Researcher: The target is a SWIM-type domain-containing protein from Candidatus Bathyarchaeota: MSLDRMVEKARRLLESGRVERVDEEHYNVIGDHGTYTVGRTYEGKVTCNCPGFMSKGRCSHSAAIIILTQTSRPQRVKRKGRG

The starting binder is a nanobody: QVQLVETGGGLVQPGGSLRLSCTASGFTISLAIMRWVRQAPGKGLEWLSGINLIIRTTTYADSVKGRFTISRDNAKNTLYLQMNSLQPDDTAVYFCAASRFYFGPGGGQGYLFSYWGQGTQVTVSS

Predicted complex (target, then binder):
């Protein structure tokens, strides 16, 4: 699955109300094939217990939580070097 | 090639208004986080406003809240910053910046400030 398609699926999950916050670090996500737990590790990495994440390290469920929790206000403003 | 181009800067008197535009090419802004940032003479970068277009949230720095409004036109792939009640302290180069979602090698994930425009000068002076 391409990244753009994964982001689009994540958007649909968010818009359809399939994401429920359980606590500060855990979410339930109702996917097409079941409900999955998405969590955030101590180091800040978002993880999911779905087969896709367990095999490939990425999925639309984890993407949805990354998108949902990313603020538009950055903690620090930096400009990466590009020409 | 991803490119951001800011326009709309210029000279304005105190109390005046300007609308900045940022036109993106090479990606669709509707799936990104977009931000406005400025750099006053001799100063560091100051974040002003941001919009997460996927979840439709906007945020503002306290220094511009109530005076500046971020918006977009997806059909034109363009981000806007409406700036009202401008004062000399608002004099700066104004940049737009875009962050796209990624999963990277080694389990990297999230958003970065990956793309920046060249900036547009705003000068507020009598």

How does it sit?

Modeller: Structures and binding effects here are computed, and none has been tested experimentally. Numbering runs sequentially along each chain, without an antibody scheme. The binder's CDR3 lays Phe101, Phe103 and Tyr111 around target Ile66 on a hydrophobic helical surface. CDR2 meets target Ile67 and Leu68, while CDR1 and the framework follow the target loop from Gln70 to Arg79.

Researcher: CDR1's Ile33 rests against target Gln70 and Ser72, while CDR3's Leu112 has no steady contact. Should I worry about I33N/L112S?

Modeller: Yes, binding is predicted to worsen, and no reliable pose emerges. Lost hydrophobic packing may be responsible, but the two mutations cannot be separated.

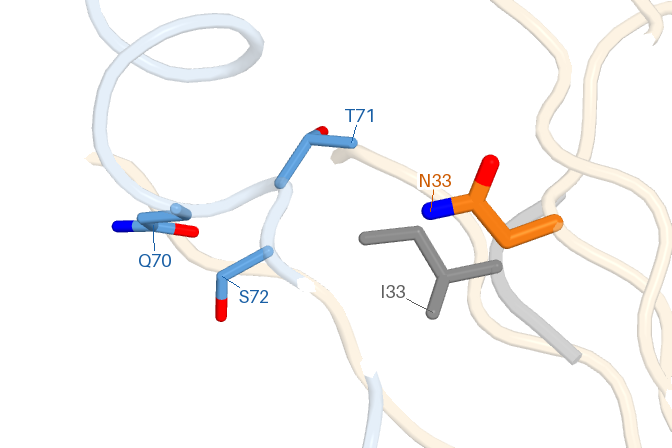
I33N is shown with the old side chain gray, the new one orange, and target Gln70, Thr71 and Ser72 blue. These views use one predicted model apiece and draw its polar contacts as dashes; only those that persist from model to model count as bonds in the text.

Researcher: CDR2's Arg56 grazes target Glu15. CDR3's Gln109 contacts target Lys45, Val46 and Ile66, hydrogen-bonding to Val46's backbone. How would R56Y/Q109M fare?

Modeller: Likely on par with the baseline, which stays. Tyr56 hardly engages, and Met109 lies against target Met6, Arg58, Ser62, Ala63 and Ile66. That packing may offset losing the hydrogen bond and binder Phe103's contact with target Ile66.

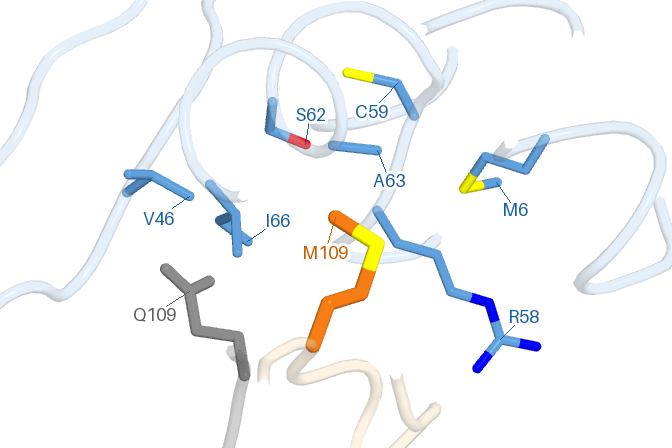
Q109M is shown with target Met6, Val46, Arg58 and Ile66.

Researcher: CDR2's Ile54 leans on target Arg11 and Ile67, while Arg56 and CDR3's Ser114 skim target Glu15 and Arg82, respectively. Does binding survive I54H/R56H/S114E?

Modeller: Yes, it is predicted to be about unchanged, so the baseline stands. His54 meets target Leu14 and Leu68, apparently trading one patch for another, while His56 and Glu114 make little or no contact.

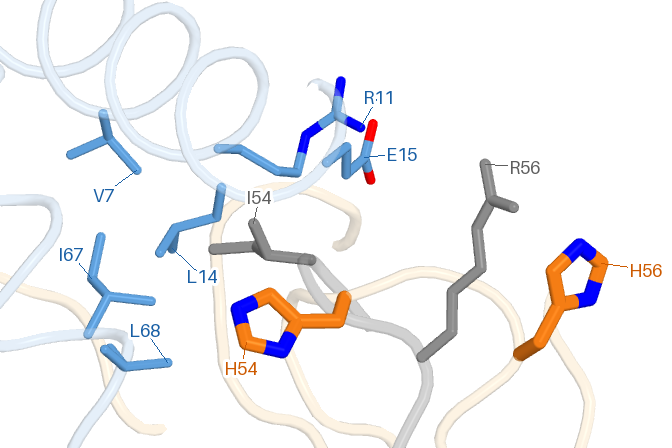
I54H/R56H is shown with target Arg11, Leu14, Glu15, Ile67 and Leu68.

Researcher: CDR2's Asn52 hydrogen-bonds to target Ile67's backbone, and Tyr111 covers target Ile66, Ile67 and Gln70. Is the N52Q/Y111I mutant stronger?

Modeller: No, it is predicted to be weaker, with its placement uncertain. The longer glutamine may misplace the hydrogen bond, or isoleucine may cover less than the ring.

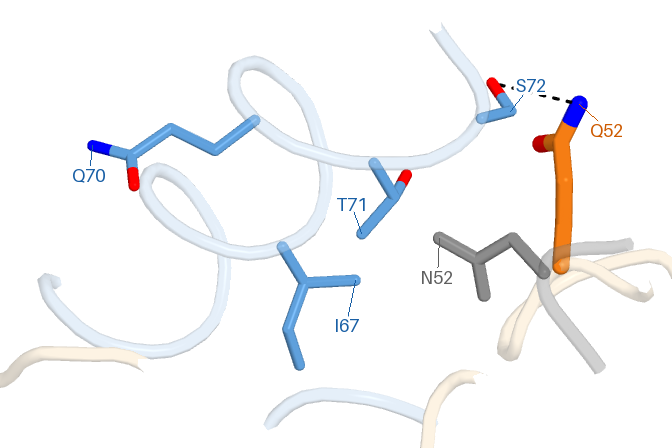
N52Q is shown with target Ile67, Gln70, Thr71 and Ser72.

Researcher: CDR2's Gly50 brushes target Ser72, and Phe103 nestles against target Leu3, Met6, Arg58 and Ile66. Is G50N/F103W/Y111D, which also removes Tyr111's ring, cause for concern?

Modeller: Yes, expected binding falls. There is no dependable structure, but aspartate would plausibly dislike the nonpolar surface, and either larger residue might crowd it.

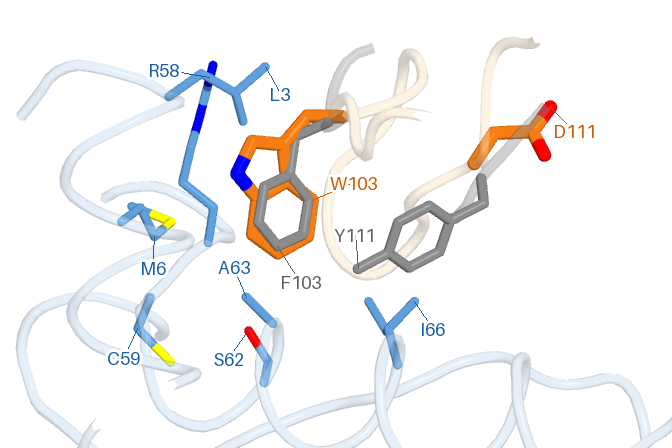
F103W/Y111D is shown with target Leu3, Met6, Arg58 and Ile66.

Researcher: CDR1's Arg35 touches target Pro74 and hydrogen-bonds to the backbone of target Ser72, near binder Gly50. How would R35T/G50H compare?

Modeller: Likely worse than the baseline, without a clear pose. Threonine is probably too short for that bond, and histidine may not fit where glycine does.

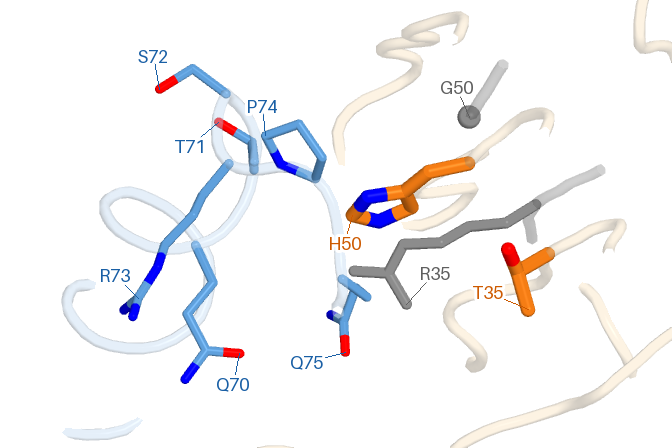
R35T/G50H is shown with target Ser72, Arg73 and Pro74.

Researcher: R35E/I55R/L112G changes that same arginine, the uninvolved Leu112, and CDR2's Ile55, which rests on target Leu68. Does binding hold up?

Modeller: No, modelled binding weakens, and the contacts are unresolved. Glutamate cannot donate arginine's hydrogen bond, Arg55 may suit a leucine partner poorly, and glycine could loosen CDR3.

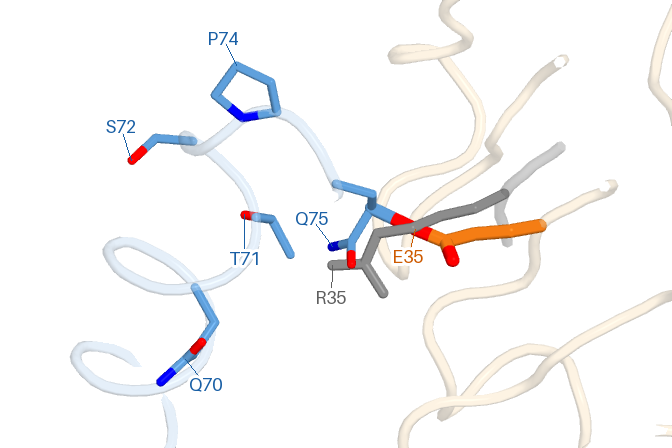
R35E is shown with target Gln70, Ser72 and Pro74.

Researcher: Phe101 sits against target Leu3, Val7, Ala63 and Ile66, Tyr111 shares that Ile66, and CDR3's Phe113 grazes target Lys80. Does F101G/Y111G/F113D bind more tightly?

Modeller: No, it is predicted to bind less well and cannot be placed reliably. Removing three rings probably strips away much of the loop's packing.

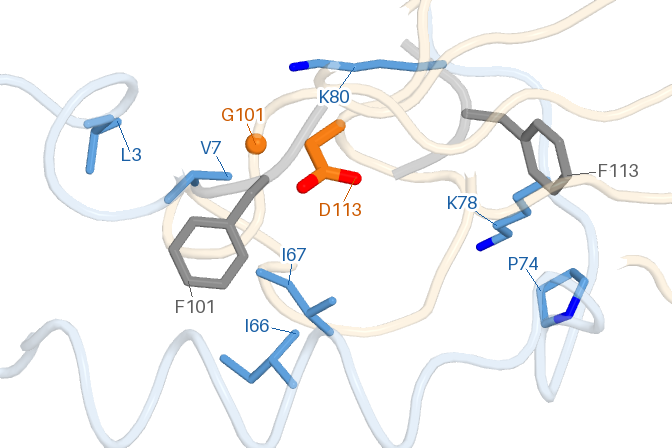
F101G/F113D is shown with target Leu3, Val7, Ile66 and Lys80.

Researcher: Arg35 bonds to target Ser72, and CDR2's Thr59 lightly touches target Ser72 and Arg73. Should R35K/T59K worry me?

Modeller: Yes, the prediction is weaker binding, with no settled pose. Lysine keeps the charge at 35 but may miss arginine's geometry, and Lys59 could repel target Arg73.

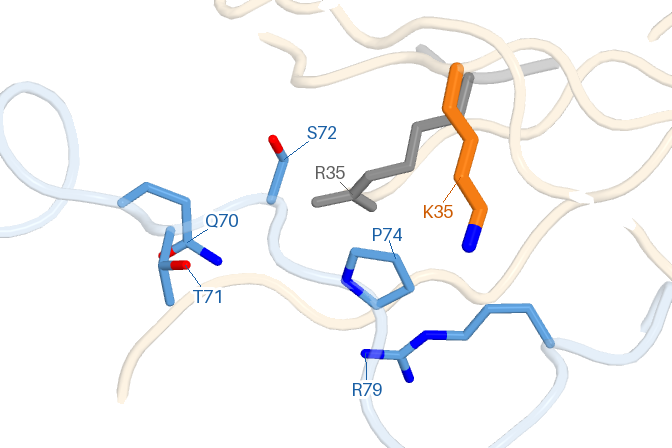
R35K is shown with target Gln70, Ser72 and Pro74.

Researcher: With Ile54 against target Arg11 and Ile67, and Arg56 just reaching target Glu15, how would I54R/R56K do?

Modeller: Likely worse than the baseline. The geometry is uncertain, but a positive charge beside target Arg11 is a plausible cost.

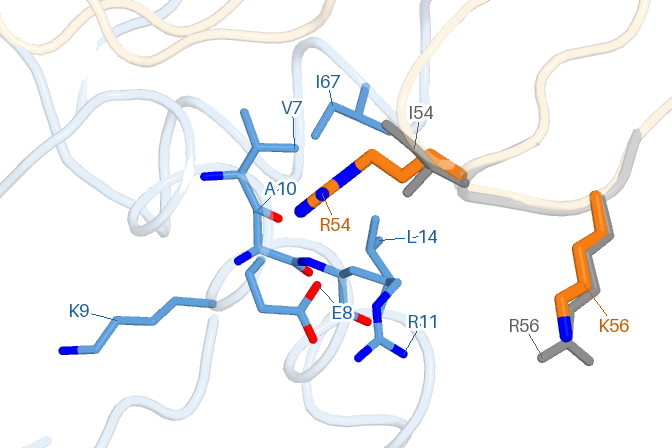
I54R/R56K is laid onto the baseline's pose, with target Arg11, Leu14 and Ile67.

Researcher: Phe101 and Phe103 share target Leu3 and Ile66, while Phe113 only skims target Lys80. Does binding survive F101L/F103Y/F113K?

Modeller: Yes, and it is predicted to improve, making this the baseline. Leu101 retains target Val7, Ala63 and Ile66. Tyr103 keeps the ring's packing and adds hydrogen bonds to target Ser62 and the backbones of Cys59 and Ala63. Lys113 has no steady partner. The pose shifts, bringing binder Leu112 onto target Ile66 and Gln70. The added hydroxyl is an attractive explanation, though no mutant isolates it.

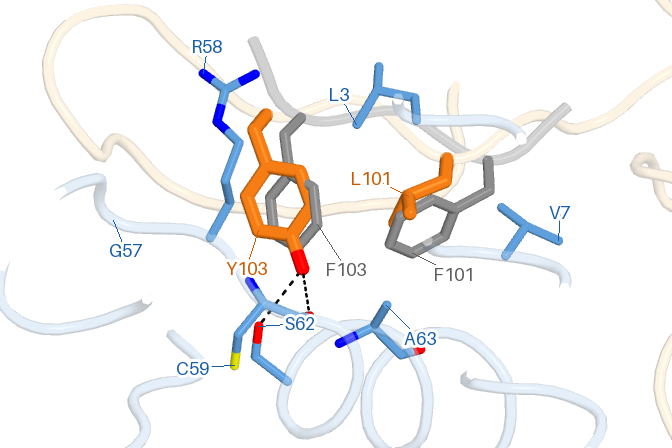
F101L/F103Y is shown with target Leu3, Val7, Cys59, Ser62 and Ala63.

Researcher: Ile54 now contacts target Leu14 and Ile67, Arg56 forms a salt bridge with target Glu15 near Arg11, and Leu101 occupies its hydrophobic patch. Should I fear I54N/R56D/L101R?

Modeller: Yes, predicted binding is far worse, with no trustworthy pose. Arg101 may bury a charge, Asp56 could repel target Glu15, and Asn54 offers less nonpolar surface.

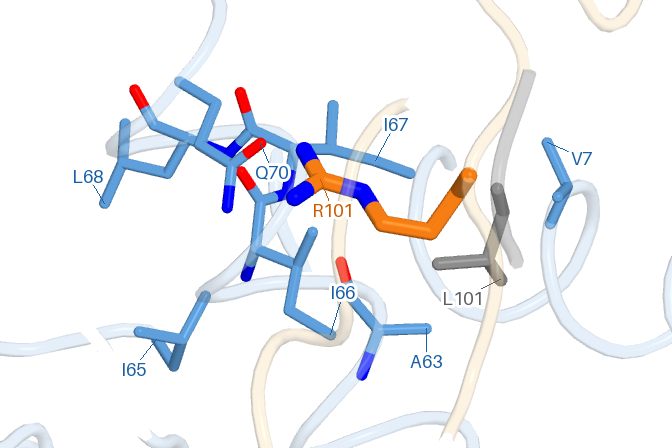
L101R is laid onto the baseline's pose, with target Val7, Ala63 and Ile66.

Researcher: CDR2's Leu53 rests on target Ile67. In CDR3, Gly110 brushes target Ile66 and Gln70, and Ser114 grazes target Gly81. How would L53Y/G110F/S114A fare?

Modeller: Likely far worse than the baseline. No clear arrangement emerges, but two new rings may crowd the interface, or the loop may need glycine's flexibility.

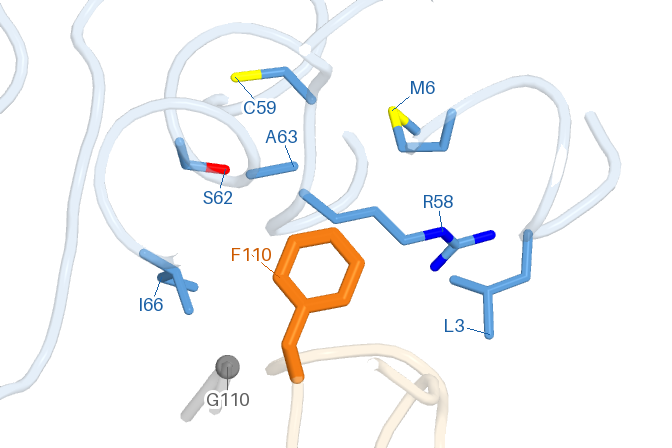
G110F is shown with target Met6, Arg58, Ser62 and Ile66.

Researcher: In CDR3, Ser99 has no stable contact, and Gln109 now leans on target Lys45. Does binding withstand S99N/Q109D?

Modeller: Yes, computed binding improves, and this becomes the baseline. Asp109 forms a salt bridge with target Arg82, and binder Arg100 regains one with target Asp4. Charge pairing probably helps, although Asn99, still without a partner, could act indirectly.

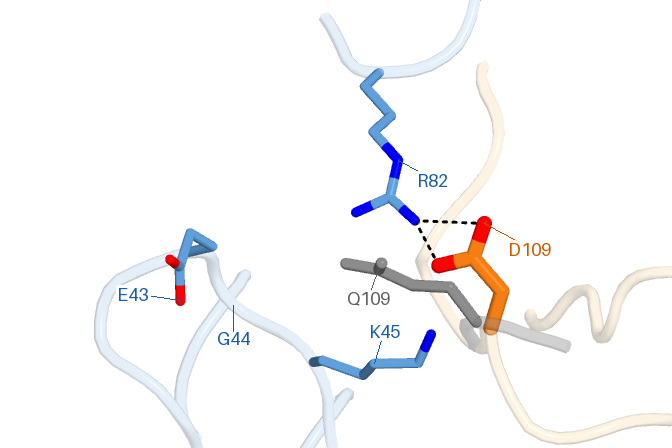
Q109D is shown with target Lys45 and Arg82.

Researcher: CDR1's Leu31 contacts target Asp4, Val7 and Glu8. Leu112 lies against target Ile66, Ile67 and Gln70, its backbone bonding to the last. Is L31R/L112S stronger?

Modeller: No, it is predicted to be far weaker, with its position undetermined. Serine probably forfeits leucine's packing, and Arg31 might fit poorly despite the nearby acids.

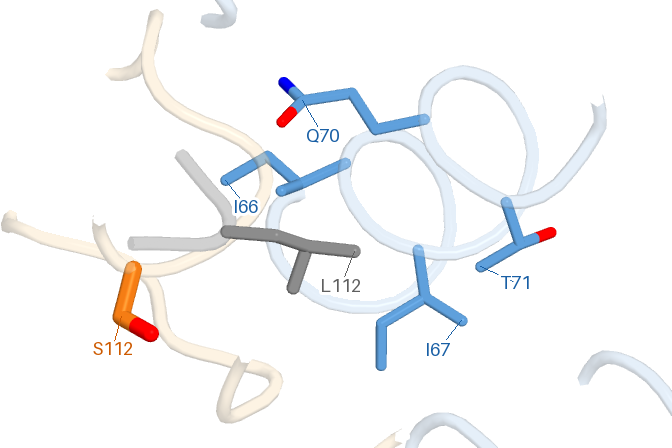
L112S is laid onto the baseline's pose, with target Ile66, Ile67, Gln70 and Thr71.

Researcher: Leu53 touches target Val7 and Ile67, and Ile54 meets target Arg11, Leu14 and Ile67. Might L53D/I54V wreck binding?

Modeller: No, it is expected to enhance it, and both mutations are kept. Val54 retains target Arg11 and Ile67, while Asp53 only grazes that arginine. The pose shifts, pairing Asp109 with target Arg73 and Tyr111 with target Ser72. The local contacts hardly explain the gain, so the repositioning may matter more.

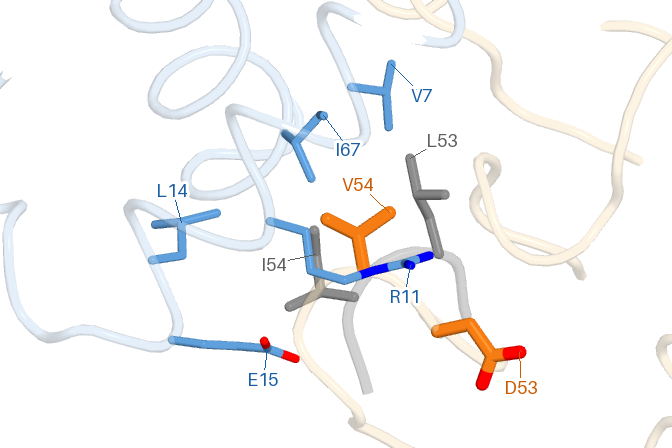
L53D/I54V is shown with target Val7, Arg11, Leu14 and Ile67.

Researcher: Which design comes out best overall?

Modeller: The one carrying L53D/I54V/S99N/F101L/F103Y/Q109D/F113K: QVQLVETGGGLVQPGGSLRLSCTASGFTISLAIMRWVRQAPGKGLEWLSGINDVIRTTTYADSVKGRFTISRDNAKNTLYLQMNSLQPDDTAVYFCAANRLYYGPGGGDGYLKSYWGQGTQVTVSS

It is predicted to bind far better than the start, with moderate confidence in the modelled interface.

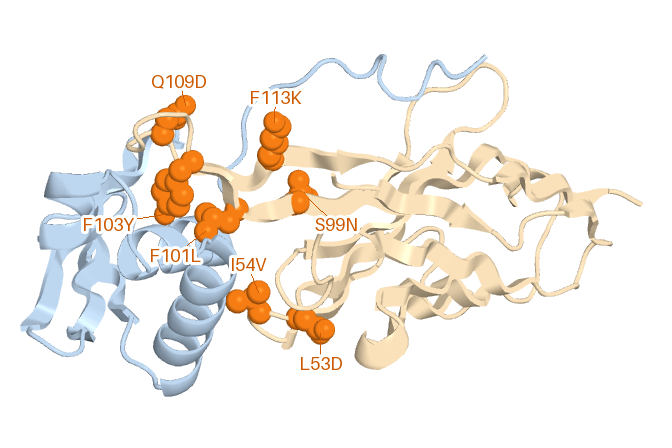
The final complex is shown with the target pale blue, the binder pale orange, and side chains that differ from the start as orange spheres.

Researcher: What does this target want from a binder?

Modeller: The predictions favor hydrophobic cover over target Val7, Ile66 and Ile67, supplied by binder Leu31, Val54, Leu101 and Leu112. At binder position 103 they favor a ring with a hydroxyl that reaches target Ser62 and the nearby backbone, and at 111 a tyrosine along the target loop. Around these, they favor complementary charges: Asp109 facing target Arg73, and Arg56 facing target Glu15. Framework Leu45 and Trp116 extend the packing to target Val77 and Arg79.

They disfavor mutants with arginine at binder positions 54 or 101, bulk replacing Gly50 or Gly110, a small residue at 112, or loss of Tyr111 or, in the starting pose, Arg35. Each of those changes comes with other mutations, so the individual warnings remain inferences.